Target, a bacterial MarR family protein: MPTEIRIKRIYEEPDSDDGHRVLVDRLWPRGMSKAVAQVDLWLKEFAPSTELRKWFHADSTDYEEFVNRYQRELEAHRSEIEQTVAAMTQPTITLVTAVKNPQRSHVPVLKQFLINLILAD

Starting design, a 68-residue minibinder: GPMTFKEMVRDFIYDYVEENYAGPDSDEKKILKELKAALAAKVKAAGGKMTDKEMEASIKKTTYLVLQ

Computed backbone of the complex, before any changes:
Amino acid sequence: MPTEIRIKRIYEEPDSDDGHRVLVDRLWPRGMSKAVAQVDLWLKEFAPSTELRKWFHADSTDYEEFVNRYQRELEAHRSEIEQTVAAMTQPTITLVTAVKNPQRSHVPVLKQFLINLILAD
Amino acid sequence: GPMTFKEMVRDFIYDYVEENYAGPDSDEKKILKELKAALAAKVKAAGGKMTDKEMEASIKKTTYLVLQ
Repeated sequence: MPTEIRIKRIYEEPDSDDGHRVLVDRLWPRGMSKAVAQVDLWLKEFAPSTELRKWFHADSTDYEEFVNRYQRELEAHRSEIEQTVAAMTQPTITLVTAVKNPQRSHVPVLKQFLINLILAD
Repeated sequence: GPMTFKEMVRDFIYDYVEENYAGPDSDEKKILKELKAALAAKVKAAGGKMTDKEMEASIKKTTYLVLQ
């Protein structure tokens, strides 16, 4: 089980201290090769659904409601997420994303969900 | 409720980009060119009209949202 979870934009330079690098976007980052990205695991199925993304992009600026809906999506996949996290053996993982403002994205919500799963075990 | 023409166009573009921009080997220039042709066919089948400029603007806007 990891003991540290970091968030980075995938366009930042990879660092040896990143540990296991996990891409948490539904789509592969624009302009990134596999060799440059150094992604160890791509968990696109844990990213927000297409329907949630369409809803949020349809002139919605309500980030709080996005968070609530995304939390419900994560809870619906809890068992699968638990199995994936249980298979992680590295102490540090870094969640990587192409999103320009990670602080107002799905990534902090996913990070907190993963922390709660780890503490509950 | 029923989709408007504008919503149908946006949803078509969104779905097309998500399905075809599948990984690191995706050729964005080719995908967008084929998308324009596919959108033109979709609009015609729906009984609508869009100029080339309108189609390109819709594609640019929605693709930006999908691929951010």

The site on the target combines a helical face, bearing Thr50, Arg53, Lys54, His57 and Ala58, with loops that include Arg26, Leu27, Trp28, Arg30 and Ala98 to Lys100. Lys34 and Trp42 also belong to this surface, which is rich in basic side chains. In the starting design, helix 1 of the binder lies against the helical face, and the loop that follows sets Pro24 against target Trp28 and Lys34. Helix 2 forms a salt bridge to target Arg30, and the end of helix 3 reaches target Arg30, Arg53, His57 and Lys100.

All structures and outcomes described here are computed predictions that have not been tested experimentally. Each variant is built on, and compared with, the best design so far, called the template.

## Variant 1: A22P

Variant A22P has a predicted target affinity similar to that of the template. Binder Ala22, in the loop after helix 1, only grazes target Trp42, and proline does the same. Proline restricts the backbone, but this brings no evident benefit here, and the starting design remains the template.

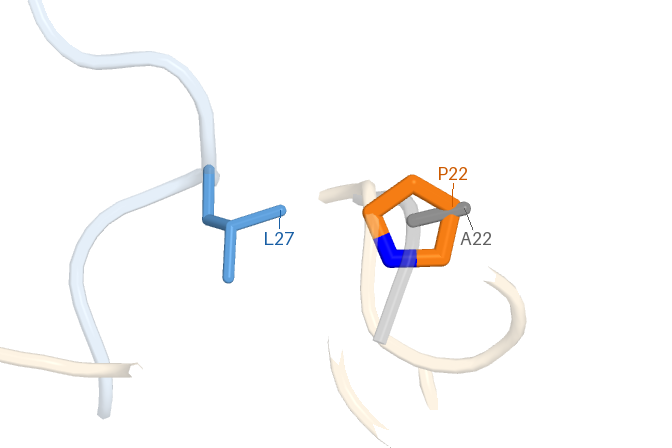
The A22P substitution with target Leu27, showing the old side chain in gray, the new one in orange and the target residue in blue. The close-ups each come from a single predicted structure, whose polar contacts are dashed; some don't hold up in repeat predictions, and the text doesn't count them.

## Variant 2: L67H

As a result of L67H, a large amount of predicted affinity toward the target is gained. Leu67, at the end of binder helix 3, rests against target Arg30, whereas histidine contacts both Arg30 and Leu27. Elsewhere, binder Tyr21 now meets target Leu27, the backbone of binder Leu65 hydrogen-bonds to target His57, and binder Gln68 hydrogen-bonds to the backbone of target Lys100.

A flat, polar ring may suit this partly charged, partly nonpolar spot better than leucine does, and so help seat the whole C-terminus. L67H is carried forward.

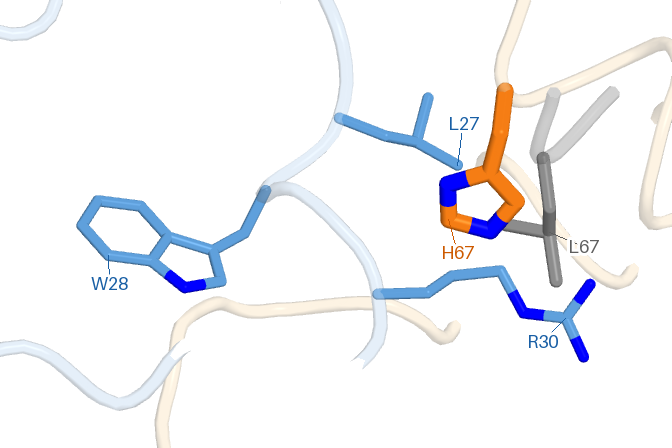
The L67H substitution with target Leu27, Trp28 and Arg30.

## Variant 3: Y14W

The Y14W variant's modelled binding outperforms that of the template. Tyr14, on binder helix 1, hydrogen-bonds to target Arg53 and His57 and lies against Arg53 and Lys54. Tryptophan gives up these hydrogen bonds but packs against all three residues. The bond from the binder's Leu65 backbone to target His57 is also lost.

The broader ring probably covers the histidine and the long basic side chains well enough to outweigh the missing polar contacts. Y14W joins the template.

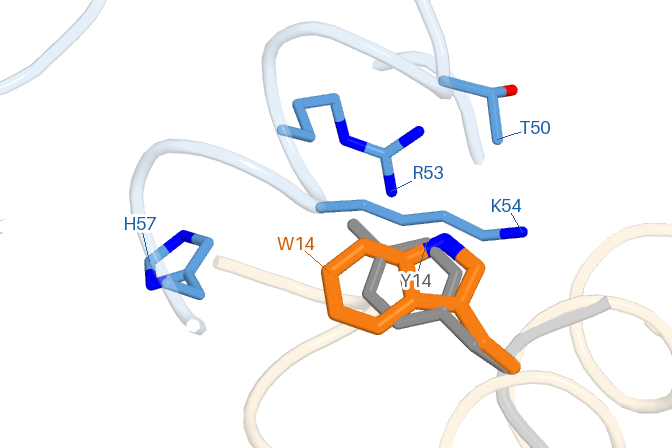
The Y14W substitution with target Thr50, Arg53, Lys54 and His57.

## Variant 4: V66W

It seems that V66W, when placed in the template, is strongly unfavorable to predicted binding. Val66, on binder helix 3, touches target Leu27 and hydrogen-bonds through its backbone to target Arg53. Tryptophan retains only the Leu27 contact. Although binder His67 gains a contact with target Ala98, binder Tyr21 and Gln68 lose theirs with target Leu27 and Lys100, respectively. The bulky ring appears to displace the surrounding interface, and valine is kept.

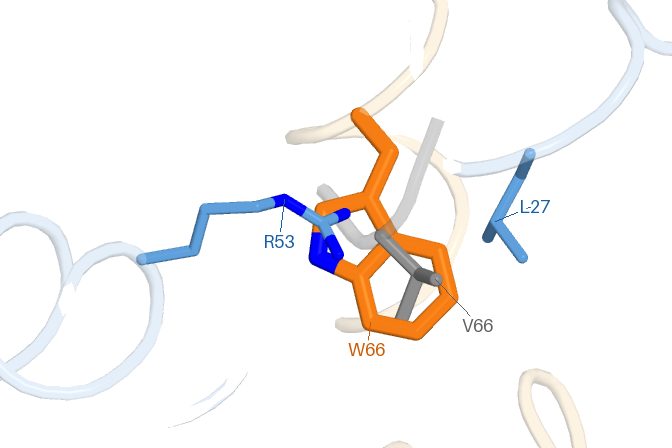
The V66W substitution with target Leu27 and Arg53, the old binder superimposed on the new pose.

## Variant 5: L65Y

For variant L65Y, computed target affinity is similar to the template's. Leucine and tyrosine at this helix 3 position both lie against target His57. Binder Tyr21 picks up a contact with target Trp28, but neither this nor the new ring makes an appreciable difference. Leu65 stays.

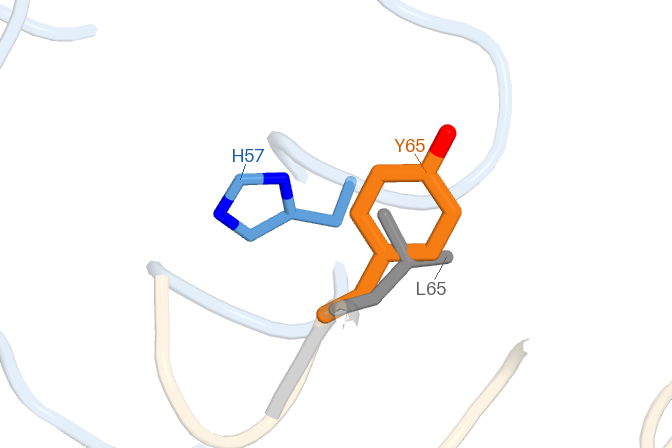
The L65Y substitution with target His57.

## Variant 6: W14D and Q68L

As a result of W14D and Q68L, much of the predicted affinity is lost. In the template, Trp14 covers target Arg53, Lys54 and His57, and Gln68 bonds to the backbone of target Lys100. The variant cannot be placed reliably on the target, so its contacts are unknown. Aspartate lacks the broad ring and leucine lacks the hydrogen-bonding amide, so either substitution or both could be responsible. Neither is kept.

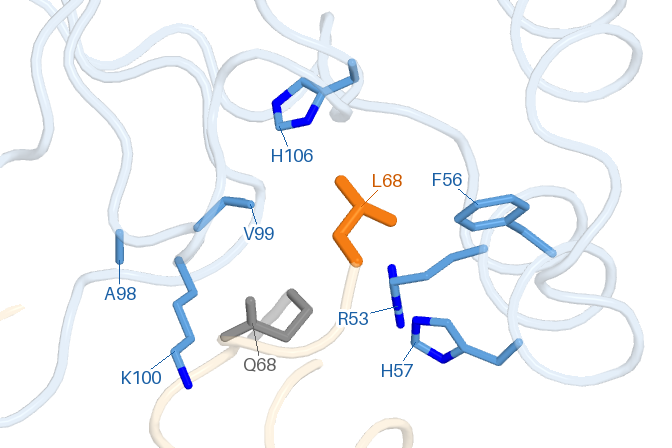
The Q68L substitution with target Arg53, Phe56, His57, Ala98, Val99, Lys100 and His106.

## Variant 7: D11Y and W14E

The variant with D11Y and W14E underperforms the template by a wide margin in modelled binding. It replaces binder Asp11, which lies against target Lys54, together with the nearby Trp14, and again no dependable bound arrangement emerges. Both variants with an acid at position 14 fare badly, which suggests that complementary charge cannot replace aromatic packing there, although each carries a second substitution. The template is unchanged.

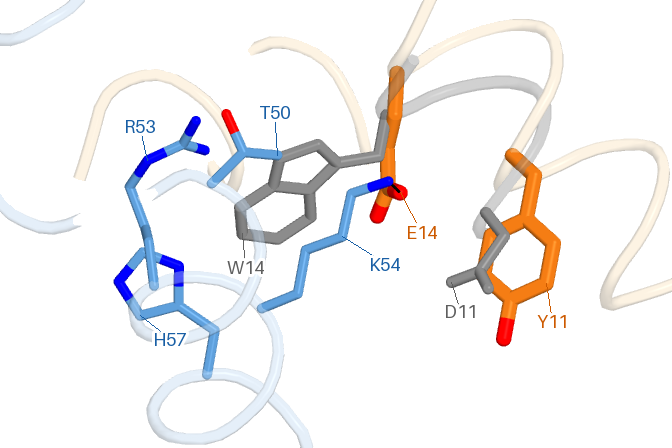
The W14E and D11Y substitutions with target Thr50, Arg53, Lys54 and His57.

## Variant 8: R10F and Y21M

Placed together in the template, R10F and Y21M appear favorable to predicted binding. Arg10, on binder helix 1, makes only marginal contact with target Lys54 and Ala58, whereas phenylalanine settles against both. In the binder loop, Tyr21 contacts target Leu27, while methionine lies against target Arg30 instead. The adjacent binder Ala22 gains a main-chain hydrogen bond with the backbone of target Trp28.

Replacing a positive charge near a lysine with a nonpolar ring plausibly helps, as may the new loop contacts, but this comparison cannot divide the credit. Both substitutions are carried forward.

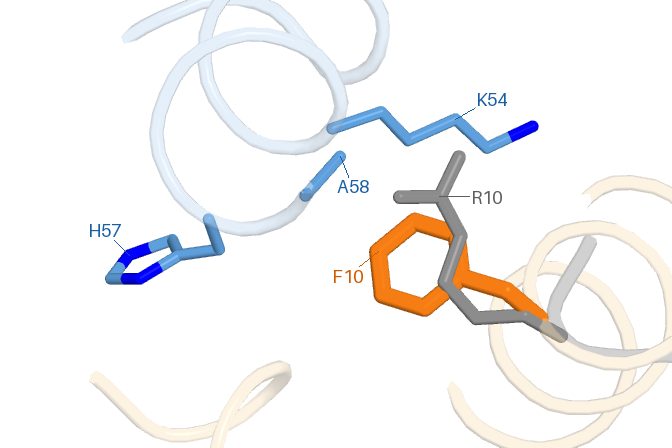
The R10F substitution with target Lys54, His57 and Ala58.

## Variant 9: E18R

Variant E18R has lower predicted target affinity than the template. Glu18, on binder helix 1, forms a salt bridge with target Arg53 and both touches and hydrogen-bonds to target Thr50. Arginine still touches Thr50 but makes neither polar interaction, and its positive charge is probably unwelcome near Arg53. Glu18 is retained.

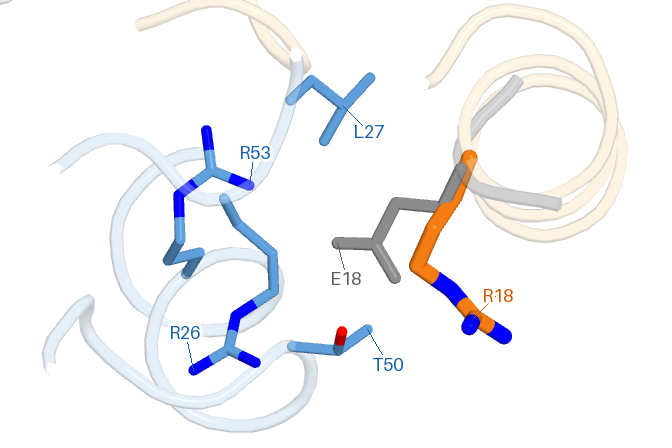
The E18R substitution with target Arg26, Leu27, Thr50 and Arg53.

## Variant 10: F10L and V66A

With F10L and V66A, computed affinity toward the target is lost. Leucine at binder position 10 fails to maintain the contacts of phenylalanine with target Lys54 and Ala58. Alanine at binder position 66 keeps the backbone hydrogen bond to target Arg53 but no longer reaches Leu27. A new contact between binder Thr63 and target Arg30 evidently does not compensate. Both substitutions remove packing, so this variant alone cannot assign the loss, and the pair is discarded.

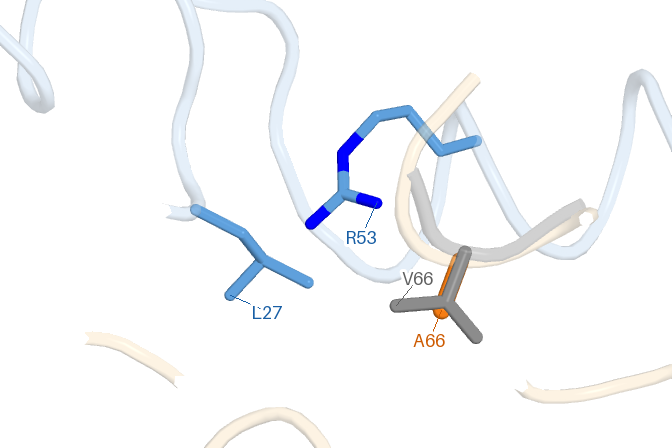
The V66A substitution of the double variant with target Leu27 and Arg53.

## Variant 11: L65M and Q68A

In predicted binding, the variant with L65M and Q68A falls far short of the template. Methionine at binder position 65 preserves the contact with target His57. Alanine at the binder's C-terminus loses the hydrogen bond to the backbone of target Lys100 and only brushes His57 and Val99. Binder Phe10 also parts from target Ala58. Loss of the glutamine is the likelier cause, though it is not isolated here. Neither substitution is adopted.

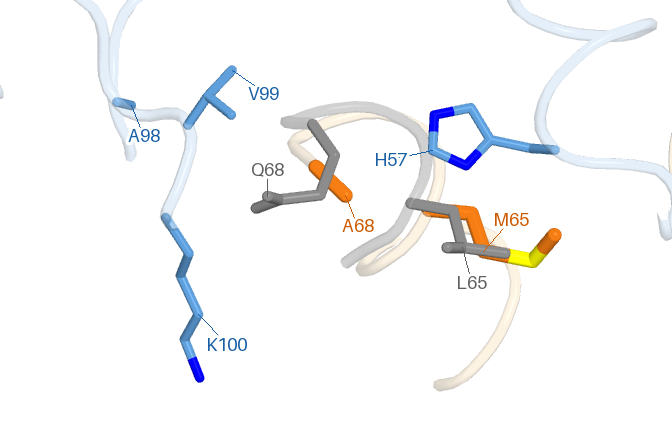
The Q68A and L65M substitutions with target His57, Ala98, Val99 and Lys100.

## Variant 12: D15W

It seems that D15W, when introduced into the template, is unfavorable to modelled binding. Asp15, on binder helix 1, forms a salt bridge with target Lys54, whereas tryptophan finds no consistent partner. The side chain that helps at position 14 thus hurts one residue along, presumably because it removes a charge pair without finding a surface to cover. Asp15 stays.

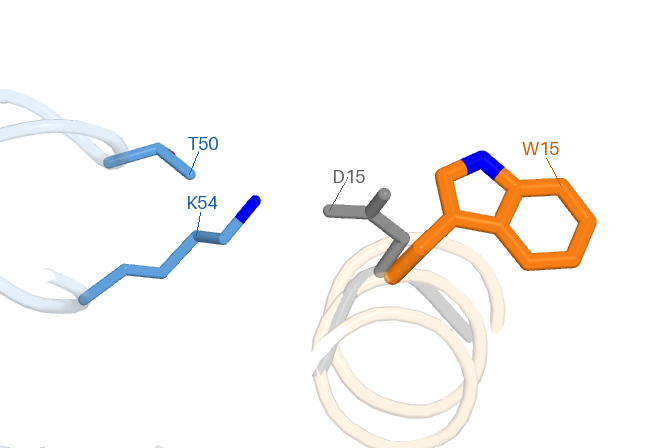
The D15W substitution with target Thr50 and Lys54.

## Variant 13: V66A

Variant V66A, on its own, has a predicted affinity close to the template's. Binder Ala66 again loses the contact with target Leu27 and keeps the backbone hydrogen bond to target Arg53. The side-chain contact therefore looks dispensable, and the position tolerates a small residue far better than it does tryptophan. The result also points to F10L as the main source of the loss in variant 10. The template keeps Val66.

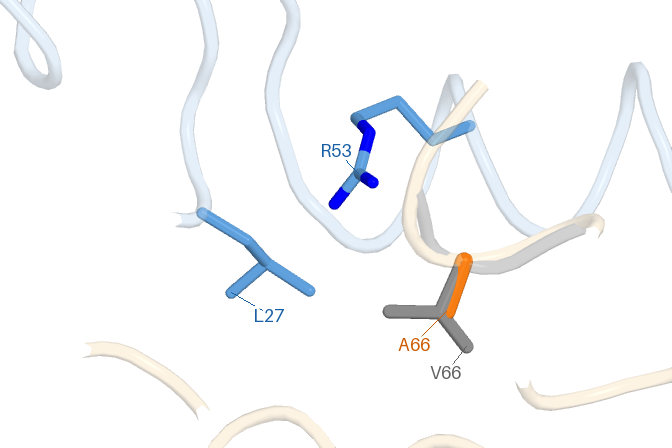
The single V66A substitution with target Leu27 and Arg53.

## Variant 14: L32I

As a result of L32I, predicted affinity is neither gained nor lost. Leu32, on binder helix 2, is only just within reach of target Arg30, and isoleucine makes no persistent contact. So peripheral a residue probably has little to lose from a conservative exchange. The template is unchanged.

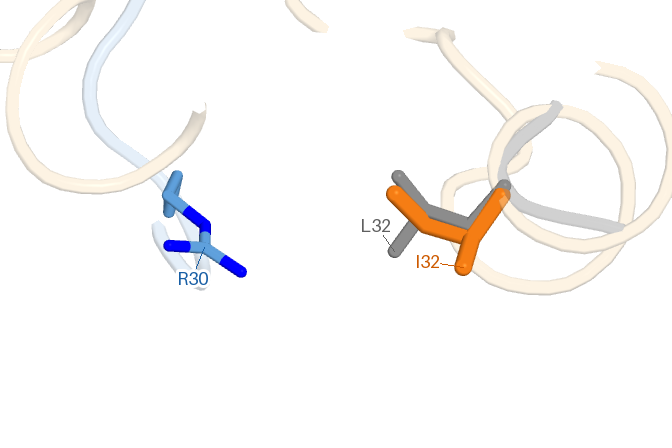
The L32I substitution with target Arg30.

## Variant 15: H67M and Q68N

The variant with H67M and Q68N greatly underperforms the template in computed binding. Methionine at binder position 67 contacts target Leu27 and Arg30, as histidine does. Asparagine at position 68, one methylene shorter than glutamine, loses the hydrogen bond to the target backbone and merely skims Ala98, Val99 and Lys100.

Side-chain length may therefore matter as much as the amide itself, although methionine could also lack some benefit of the histidine ring. Neither substitution is kept.

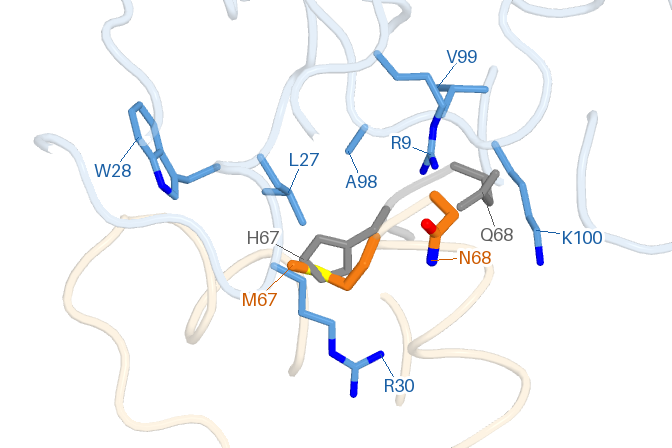
The H67M and Q68N substitutions with target Arg9, Leu27, Trp28, Arg30, Ala98, Val99 and Lys100.

## Variant 16: L65S

When placed in the template, L65S seems inconsequential for predicted binding. Serine, like leucine, contacts target His57. Taken with L65Y, this suggests that binder position 65 is largely indifferent to size and polarity. Leu65 is retained.

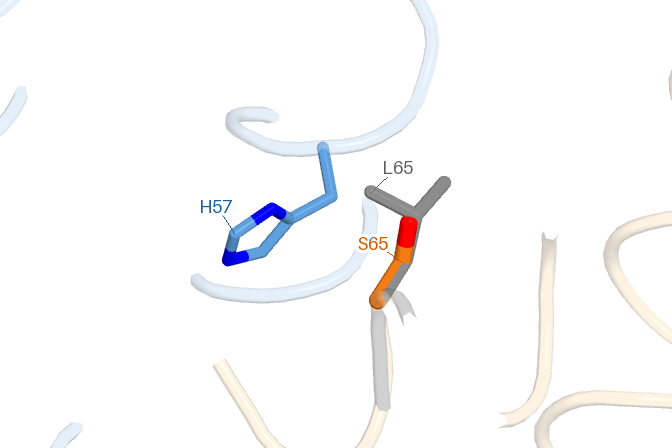
The L65S substitution with target His57.

## Variant 17: E28W

For variant E28W, expected target affinity is lower than the template's. Glu28, on binder helix 2, forms a salt bridge with target Arg30. The new tryptophan lies against the same arginine, but this packing is apparently worth less than the charge pair. Glu28 stays.

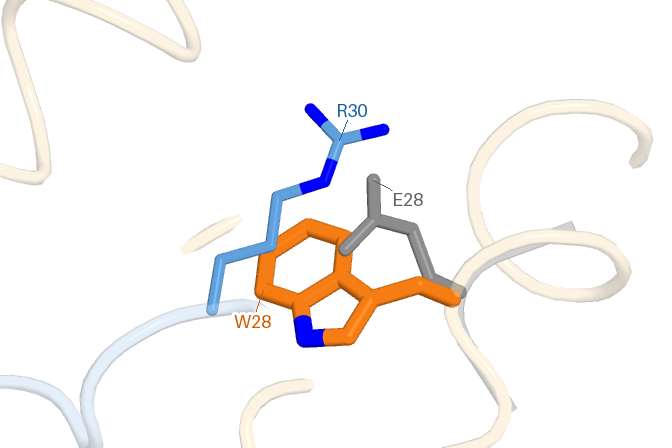
The E28W substitution in the binder with target Arg30.

## Final design and preferences of the site

The best design is variant 8, which differs from the start by R10F, Y14W, Y21M and L67H. It is predicted to bind far better than the starting design, and its interface is modelled with confidence.

Final sequence: GPMTFKEMVFDFIWDYVEENMAGPDSDEKKILKELKAALAAKVKAAGGKMTDKEMEASIKKTTYLVHQ

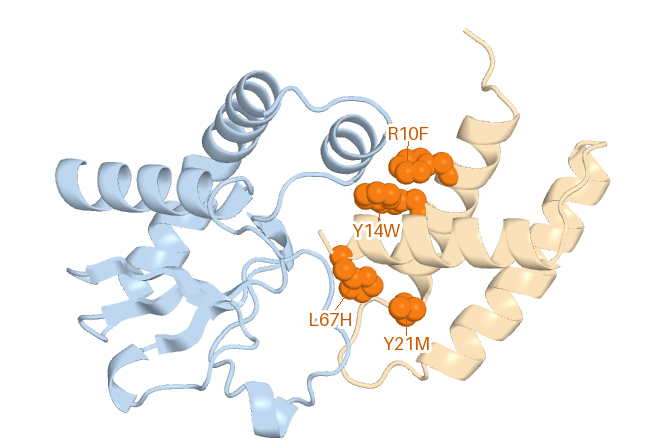
The whole final complex, with the target in pale blue, the binder in pale orange and the side chains that differ from the start as orange spheres.

On binder helix 1, the predictions favor aromatic side chains against the target's helical face: tryptophan at position 14, over Arg53, Lys54 and His57, and phenylalanine at position 10, over Lys54 and Ala58. They also favor acids that pair with the target's basic residues, namely binder Asp15 with Lys54, Glu18 with Arg53 and Glu28 with Arg30. Binder Asp11 adds a salt bridge to target Lys54, and the loop carrying Met21, Ala22 and Pro24 engages target Arg30, Trp28 and Lys34, although the separate value of these contacts is not established.

At the binder's C-terminus, the predictions favor histidine at position 67, against target Leu27 and Arg30, and a small residue at position 66 whose backbone can bond to target Arg53. Glutamine at position 68 appears important for reaching the backbone of target Lys100, since every variant that replaces it fares far worse, though always with a second substitution. Binder position 65 is permissive, and positions 22 and 32 each tolerate the exchange tried.

The predictions disfavor tryptophan at position 66, a positive charge at 18, and tryptophan in place of the acids at 15 or 28. On the less direct evidence of paired substitutions, they also argue against leucine at position 10, an acid at 14 and loss of the glutamine at 68.